Student: The target is a bacterial 5-hydroxyisourate hydrolase, and the site spans several of its strands and neighboring loops. The binder is an antibody Fv, numbered sequentially along each chain.

Target: MAGITTHVLDTDRGRPAAGVRIDFSVLDNGQWRLIKSVVTNADGRTDGPLLPADKAETGQYQLEFHVDQYFQSRPGTSEADIFIDNPVVRFAVFDAKQHYHVPMLCAPSSFTTYRGS

Starting Fv: VH: QVQLVQSGAEVKKPGSSVKVSCKASGYTFSFYSISWVRQAPGQGLEYLGIIDVIKDTTNYNEKFKGRVTITADKSTSTAYMELSSLRSEDTAVYYCARDGPIGVEGQGPLDVWGQGTMVTVSS VL: DVVMTQSPLSLPVTLGQPASISCRSSQSLRIGNFPDWLYWFQQRPGQSPRRLIYEGSNRDSGVPDRFSGSGSGTDFTLKISRVEAEDVGVYYCMQSFESPYTFGQGTKLEIK

The two are predicted to dock like this:
Amino acid sequence: MAGITTHVLDTDRGRPAAGVRIDFSVLDNGQWRLIKSVVTNADGRTDGPLLPADKAETGQYQLEFHVDQYFQSRPGTSEADIFIDNPVVRFAVFDAKQHYHVPMLCAPSSFTTYRGS
Amino acid sequence: QVQLVQSGAEVKKPGSSVKVSCKASGYTFSFYSISWVRQAPGQGLEYLGIIDVIKDTTNYNEKFKGRVTITADKSTSTAYMELSSLRSEDTAVYYCARDGPIGVEGQGPLDVWGQGTMVTVSS
Amino acid sequence: DVVMTQSPLSLPVTLGQPASISCRSSQSLRIGNFPDWLYWFQQRPGQSPRRLIYEGSNRDSGVPDRFSGSGSGTDFTLKISRVEAEDVGVYYCMQSFESPYTFGQGTKLEIK
């Protein structure tokens, strides 16, 4: 299935990260243009794809994950231990017919992202 | 239900400032932006600017840059717009409006509006 | 700034008849397959504006199906298939493609 999806996991606590705002943008004439912002649900997922298959297009895209705000509001988290600002992940879509899953595995001091399935 | 309730009408003298409040309810305040739009008597709509509540960042219409300040208080779910160095031409109804994520069904810019605040600038 | 031009500016209509309002932008409001950054608002006398149409052609919840938006890029149309008395007011198009947001001049719809 074509399109762009994500999933946010709180690896510090081994759980989905709910309530994380994600800003999704496309590169347009050298500038990043916001397409949509969403908030993760209880499963750490979005309620639909960030980019539906029928809107898929080749290009450069970015996701900004507001994990700093998530960790600041999470009980038992010291603000002094929050090292990672809101990560921005930029990636290319070369084939609009392929599916692109871009998960965010995050903790206050680290994050991992990759192209998943 | 989503609602934006604004502060009451103001009468001001030229050269003074006004601060209009906009209290939000019925949704998670920090997940949306708040935009401000004004309408002079018998005239059309004019955009003033926006605050992104999560990022705590603003973008202003250049026409008003230097005179307009938009802020938000997450703890009270309230946005504010302050306009300084008032002139008679600033007489208008001032609206706040919710500015939701683009590309989400039933959301996007200016989807819910406050009731408006009349600001009258007269000598 | 993106200039939004509406026509007509005054629109007298007989009850039960169709109405059509045109909106033209000074630049395209579309990128690729993404929806147009174009919105329609209704302002009834003495009331706050109310959004009717988002992203060029989608009706907001609670908007009667007699309202429809169409067009793309630079040319957009709001249609009312059968005008009712409650439709009296001023209609605005707006773009959110570039900062600042800009509105058309407004179209005053009246029952003749």
């Amino acid at each position: 299935m074509a399109g762009i999806t994500t999933h946010v996991l709180d690896t510090d606590r081994g759980r989905p990260a709910a309530g994380v705002r994600i800003d999704f943008s496309v590169l347009d004439n050298g500038q990043w243009r916001l397409i949509k912002s969403v908030v993760t649900n209880a499963d750490g997922r979005t309620d639909g794809p960030l980019l539906p298959a029928d809107k898929a297009e080749t290009g450069q895209y970015q996701l900004e994950f507001h994990v700093d705000q998530y960790f600041q509001s999470r009980p038992g988290t010291s603000e002094a231990d929050i090292f990672i600002d809101n990560p921005v992940v930029r990636f290319a879509v070369f084939d609009a017919k392929q599916h692109y899953h871009v998960p965010m595995l995050c903790a206050p001091s680290s994050f991992t992202t990759y192209r998943g399935s | 239900q989503v609602q934006l309730v604004q502060s009451g009408a103001e009468v001001k003298k030229p050269g003074s400032s006004v601060k209009v409040s906009c209290k939000a309810s019925g949704y998670t305040f920090s997940f949306y932006s708040i935009s401000w739009v004004r309408q002079a008597p018998g005239q059309g709509l004019e955009y003033l600017g926006i605050i992104d509540v999560i990022k705590d960042t603003t973008n202003y219409n250049e026409k008003f840059k230097g005179r307009v300040t938009i802020t938000a208080d997450k703890s009270t779910s309230t946005a504010y717009m302050e306009l300084s160095s008032l002139r008679s031409e600033d007489t208008a109804v001032y609206y706040c409006a919710r500015d939701g994520p683009i590309g989400v069904e039933g959301q996007g810019p200016l989807d819910v509006w406050g009731q408006g605040t009349m600001v009258t600038v007269s000598s | 700034d993106v200039v939004m031009t509406q026509s007509p500016l005054s629109l007298p209509v007989t009850l039960g008849q169709p109405a059509s309002i045109s909106c033209r932008s000074s630049q395209s409001l579309r990128i690729g397959n993404f929806p147009d950054w174009l919105y329609w608002f209704q302002q009834r006398p003495g009331q706050s504006p109310r959004r009717l149409i988002y992203e060029g052609s989608n009706r907001d919840s609670g908007v009667p199906d007699r309202f429809s938006g169409s067009g793309s890029g630079t040319d957009f149309t709001l249609k009312i298939s059968r005008v009712e008395a409650e439709d009296v007011g001023v209609y605005y198009c707006m773009q959110s493609f570039e900062s600042p947001y800009t509105f058309g001049q407004g179209t005053k719809l009246e029952i003749k």

How are the variants compared?

Tutor: Each trial makes one mutation in the template, the best design so far. All structures and outcomes here are predictions from a model, with no experiment behind them.

Student: What does heavy-chain Ile54Leu do?

Tutor: It is expected to help, and it enters the template. Both residues at this CDR-H2 position rest against target Arg21, His66 and Gln69. Since the partners are unchanged, the gain may come from shape: leucine branches farther from the backbone and could fit more comfortably.

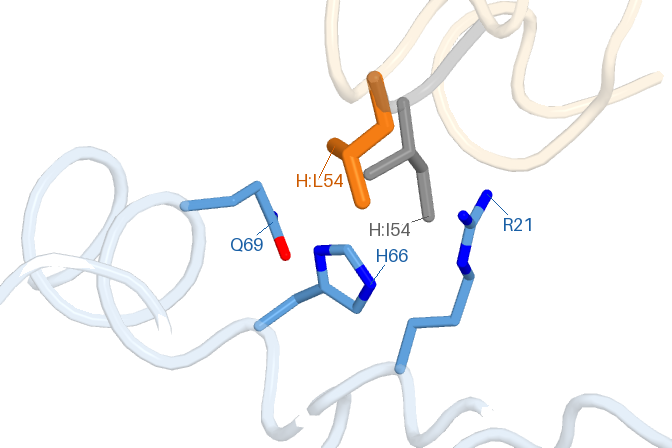
Heavy-chain Ile54Leu, with the old side chain gray, the new one orange, and target Arg21, His66 and Gln69 blue. In every panel, a dashed line is a polar contact in that particular model; the text counts only contacts that most of the models share.

Student: And heavy-chain Leu54Asp?

Tutor: The variant is far less likely to bind, by the model. A negative charge might seem suited to target Arg21, but no reliable pose emerges. Perhaps aspartate is too costly to strip of water where leucine packs.

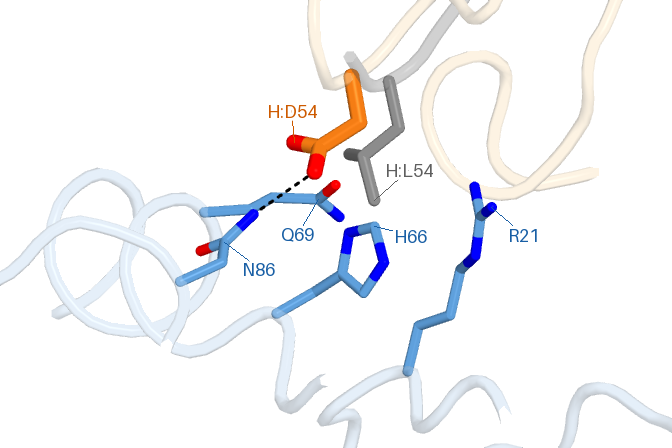
Heavy-chain Leu54Asp beside target Arg21, His66, Gln69 and Asn86.

Student: What about light-chain Phe34Val, in CDR-L1?

Tutor: That is computed to be unfavorable. In this template phenylalanine touches target Ile35 and Leu51, while valine reaches only Ile35. It is probably too short to cover this hydrophobic patch.

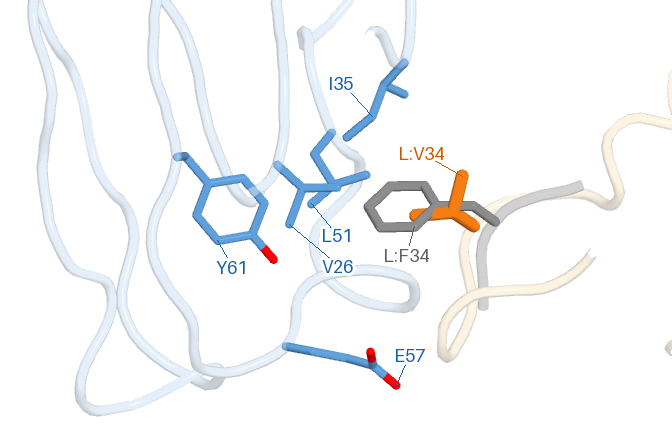
Light-chain Phe34Val with target Val26, Ile35, Leu51, Glu57 and Tyr61.

Student: How does light-chain Ile31Met fare?

Tutor: Predicted binding is about the same, so isoleucine stays. Methionine keeps this CDR-L1 position's contacts with target Asp28 and Arg33 and adds Val26, with no evident benefit.

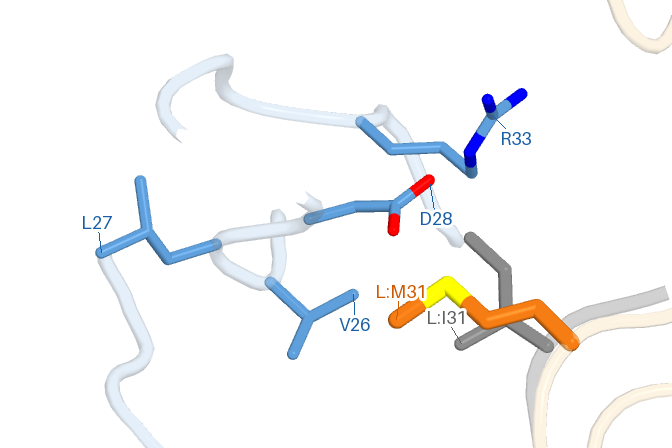
Light-chain Ile31Met near target Val26, Asp28 and Arg33.

Student: And heavy-chain Phe31Leu, in CDR-H1?

Tutor: The model makes this variant more likely to bind, and it becomes the template. Leucine retains the packing against target Val39, and its backbone gains a hydrogen bond to target Arg21. Heavy-chain Pro101 also picks up target Val38 and Val39, suggesting that the smaller side chain lets the loops settle closer.

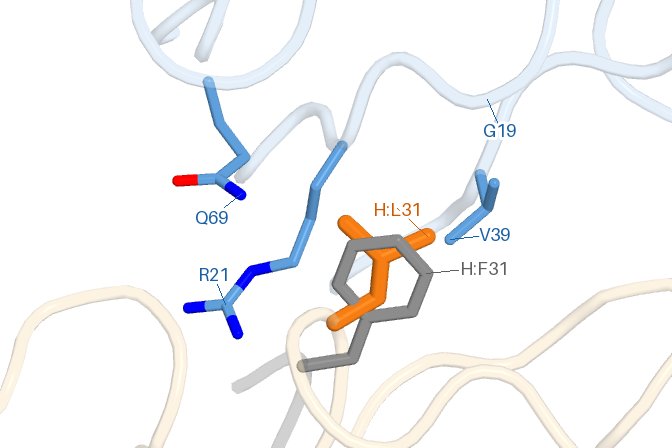
Heavy-chain Phe31Leu with target Gly19, Arg21, Val39 and Gln69.

Student: What happens with heavy-chain Gly103Tyr?

Tutor: It is computed to be roughly neutral, and the template keeps glycine. This CDR-H3 position only grazes the target, at Asp47 with glycine and at Ser37 with tyrosine. The ring apparently finds little to lie against.

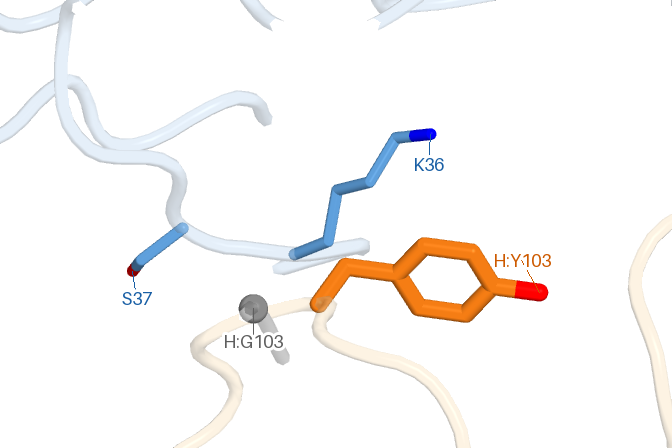
Heavy-chain Gly103Tyr near target Lys36 and Ser37, with the old binder laid onto the new pose.

Student: What about heavy-chain Leu54Asn?

Tutor: It is expected to hurt badly. Leucine's packing against target Arg21, His66 and Gln69 gives way to a complex the model cannot place with confidence. Asparagine is neutral, so charge alone probably does not explain the aspartate result.

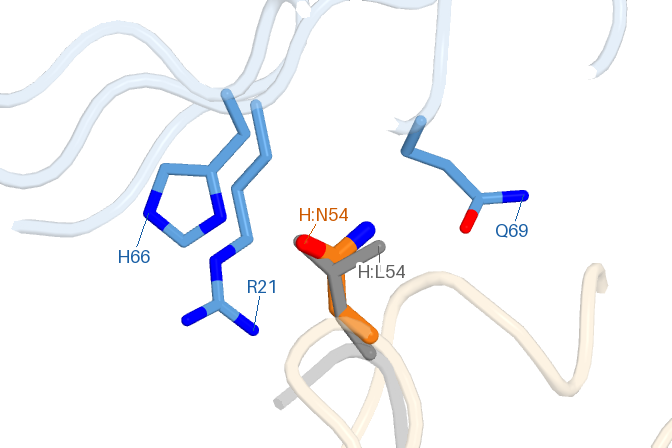
Heavy-chain Leu54Asn beside target Arg21, His66 and Gln69.

Student: And heavy-chain Leu54Ile, on the current template?

Tutor: Going back is computed to be strongly unfavorable. Isoleucine meets the same target residues, while heavy-chain Ile102 gains contact with target Lys36 and the light-chain Asn33 backbone hydrogen-bonds to target Lys55. These contacts do not explain the drop, though its direction agrees with the first trial.

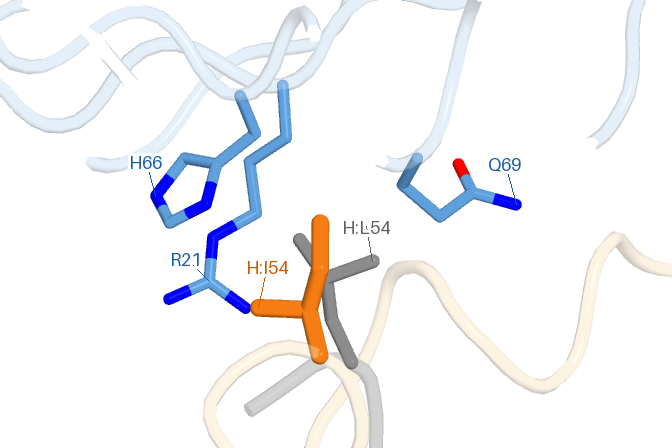
Heavy-chain Leu54Ile with target Arg21, His66 and Gln69.

Student: What does light-chain Phe34Leu do?

Tutor: It makes binding far more likely, by the model, and is carried forward. Phenylalanine here contacts target Val26, Ile35, Leu51 and Tyr61; leucine exchanges Ile35 for Glu57. Elsewhere, heavy-chain Ile102 gains packing against target Lys36 and a backbone-to-backbone hydrogen bond with target Val39. Light-chain Asn33 bonds to the backbone of target Asp54, although light-chain Ile31 loses target Arg33. Leucine may cover the patch better than valine while letting both chains seat better than phenylalanine does.

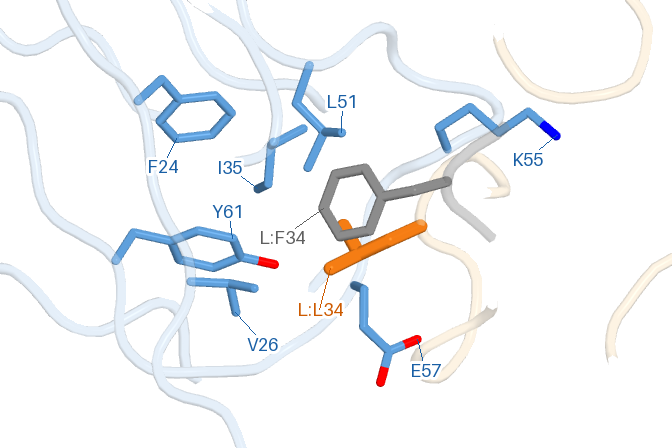
Light-chain Phe34Leu among target Val26, Ile35, Leu51, Glu57 and Tyr61.

Student: How about light-chain Trp37Tyr?

Tutor: That is expected to hurt, so tryptophan stays in CDR-L1. Both rings lie against target Arg33, Leu34 and Ile35 and hydrogen-bond to the backbone of target Leu34. The contacts leave the difference unexplained, though tryptophan's broader surface could matter.

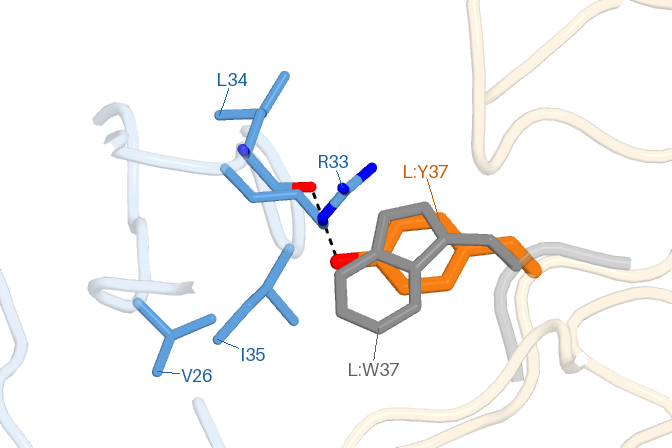
Light-chain Trp37Tyr with target Val26, Arg33, Leu34 and Ile35.

Student: And light-chain Arg30Lys, in the same loop?

Tutor: By the model, it is less likely to bind. Either residue puts a positive charge near target Lys55, so the possible repulsion remains. Nothing in the contacts shows why arginine is preferred.

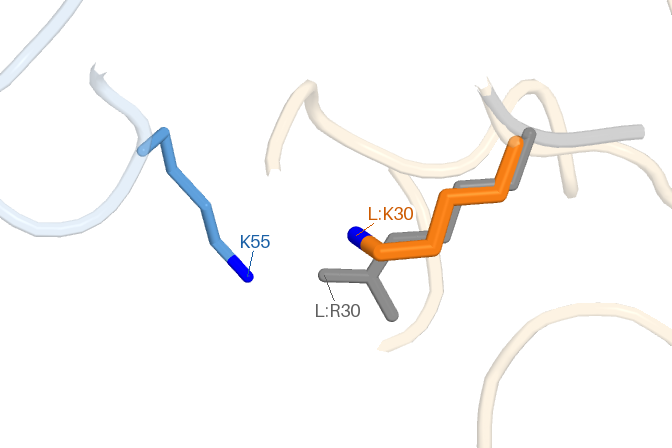
Light-chain Arg30Lys near target Lys55.

Student: What comes of light-chain Pro35Asp?

Tutor: The computed effect is very unfavorable. This CDR-L1 proline rests against target Leu51 and Lys55, whereas aspartate forms a salt bridge with that lysine. Light-chain Ile31 and Leu34 gain contacts, and light-chain Arg30 no longer sits near the like charge, but light-chain Asn33 loses its hydrogen bonds to the backbone of target Asp54 and Ala56. Proline plausibly holds a loop shape worth more than the salt bridge.

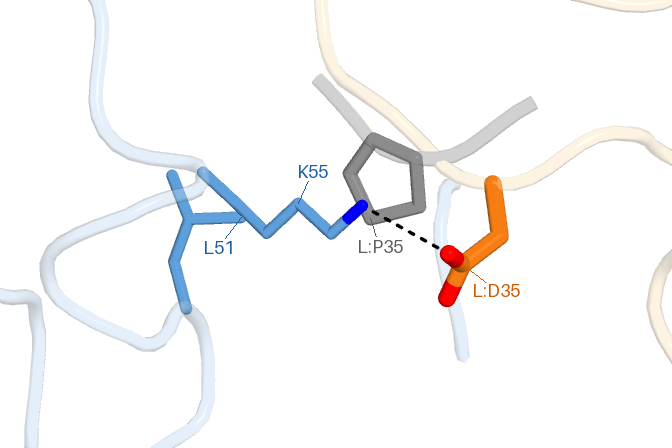
Light-chain Pro35Asp beside target Leu51 and Lys55.

Student: And light-chain Leu34Asn?

Tutor: It is expected to hurt a great deal. Leucine's contacts with target Val26, Leu51, Glu57 and Tyr61 are replaced by Ile35 alone. Heavy-chain Ile102 also loses target Lys36, and light-chain Asn33 its bond to target Asp54. Although similar in size, a polar amide seems ill suited to this largely hydrophobic patch.

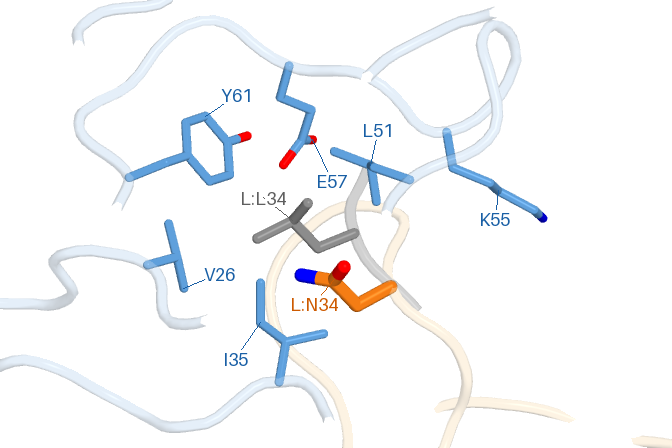
Light-chain Leu34Asn with target Val26, Ile35, Leu51, Glu57 and Tyr61.

Student: What about heavy-chain Leu54Arg?

Tutor: Binding becomes much less likely in the model, which finds no dependable pose. Arginine would bring a long, positive side chain to where leucine meets target Arg21, so crowding and repulsion are both plausible.

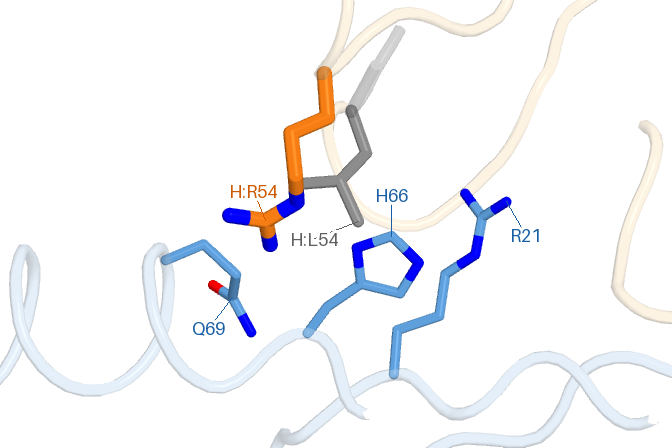
Heavy-chain Leu54Arg laid onto the earlier design's pose, with target Arg21, His66 and Gln69.

Student: And heavy-chain Leu54His?

Tutor: This is computed to be highly unfavorable. Histidine keeps leucine's partners and adds a hydrogen bond to target His66, so the contacts alone do not account for it. A flat, polar ring may fit less well.

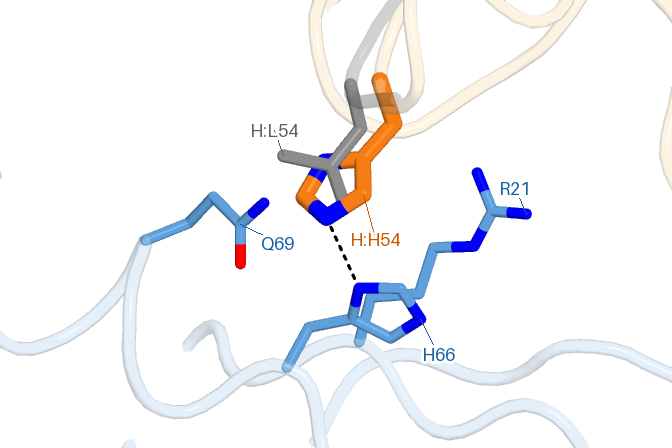
Heavy-chain Leu54His beside target Arg21, His66 and Gln69.

Student: What does heavy-chain Asp52Ser do?

Tutor: It is expected to hurt severely, and aspartate stays. This CDR-H2 residue forms a salt bridge with target Arg21; with serine, the binding arrangement is uncertain. The negative charge may be especially useful because heavy-chain Lys55 also lies near that arginine.

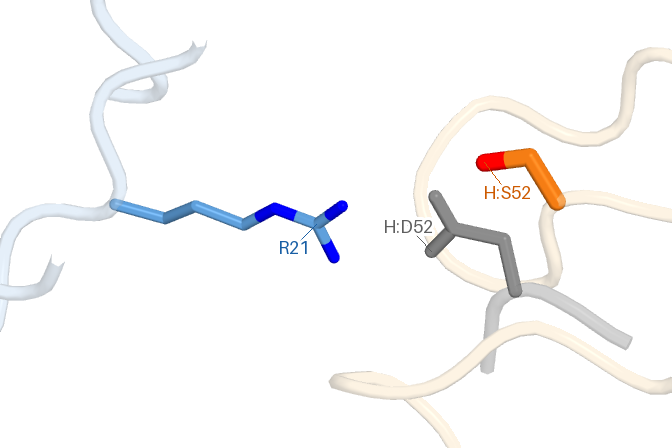
Heavy-chain Asp52Ser with target Arg21.

Student: Which design is best overall?

Tutor: The one with heavy-chain Phe31Leu + Ile54Leu and light-chain Phe34Leu. By the model it is far more likely to bind than the start, and its interface is predicted with confidence.

Its sequence: VH: QVQLVQSGAEVKKPGSSVKVSCKASGYTFSLYSISWVRQAPGQGLEYLGIIDVLKDTTNYNEKFKGRVTITADKSTSTAYMELSSLRSEDTAVYYCARDGPIGVEGQGPLDVWGQGTMVTVSS VL: DVVMTQSPLSLPVTLGQPASISCRSSQSLRIGNLPDWLYWFQQRPGQSPRRLIYEGSNRDSGVPDRFSGSGSGTDFTLKISRVEAEDVGVYYCMQSFESPYTFGQGTKLEIK

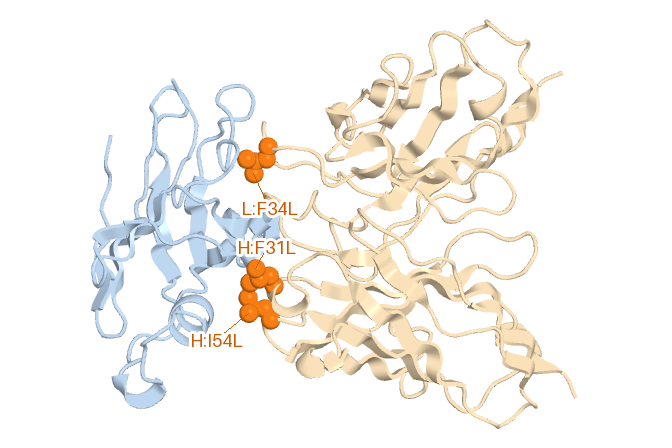
The whole final complex, with the target pale blue, the binder pale orange, and heavy-chain Leu31 and Leu54 and light-chain Leu34 as orange spheres.

Student: So what does this target want from a binder?

Tutor: Around target Arg21, the predictions favor heavy-chain Asp52 for charge pairing and leucines at heavy-chain positions 31 and 54 for packing. Across target Val26, Ile35, Leu51 and Tyr61, they favor light-chain Leu34, Pro35 and Trp37: a medium hydrophobic side chain, a rigid residue and a broad ring. Light-chain position 30 does better with arginine than lysine.

The modelled interface also uses backbone pairing from heavy-chain Ile102 to target Ser37 and Val39, and salt bridges from heavy-chain Lys55 to target Asp23 and Glu64 and from light-chain Glu98 to target Arg33, though no trial changes those residues.

The predictions argue against isoleucine or polar and charged residues at heavy-chain 54, short or polar ones at light-chain 34, and giving up heavy-chain Asp52 or light-chain Pro35. An added hydrogen bond or salt bridge does not by itself improve predicted binding.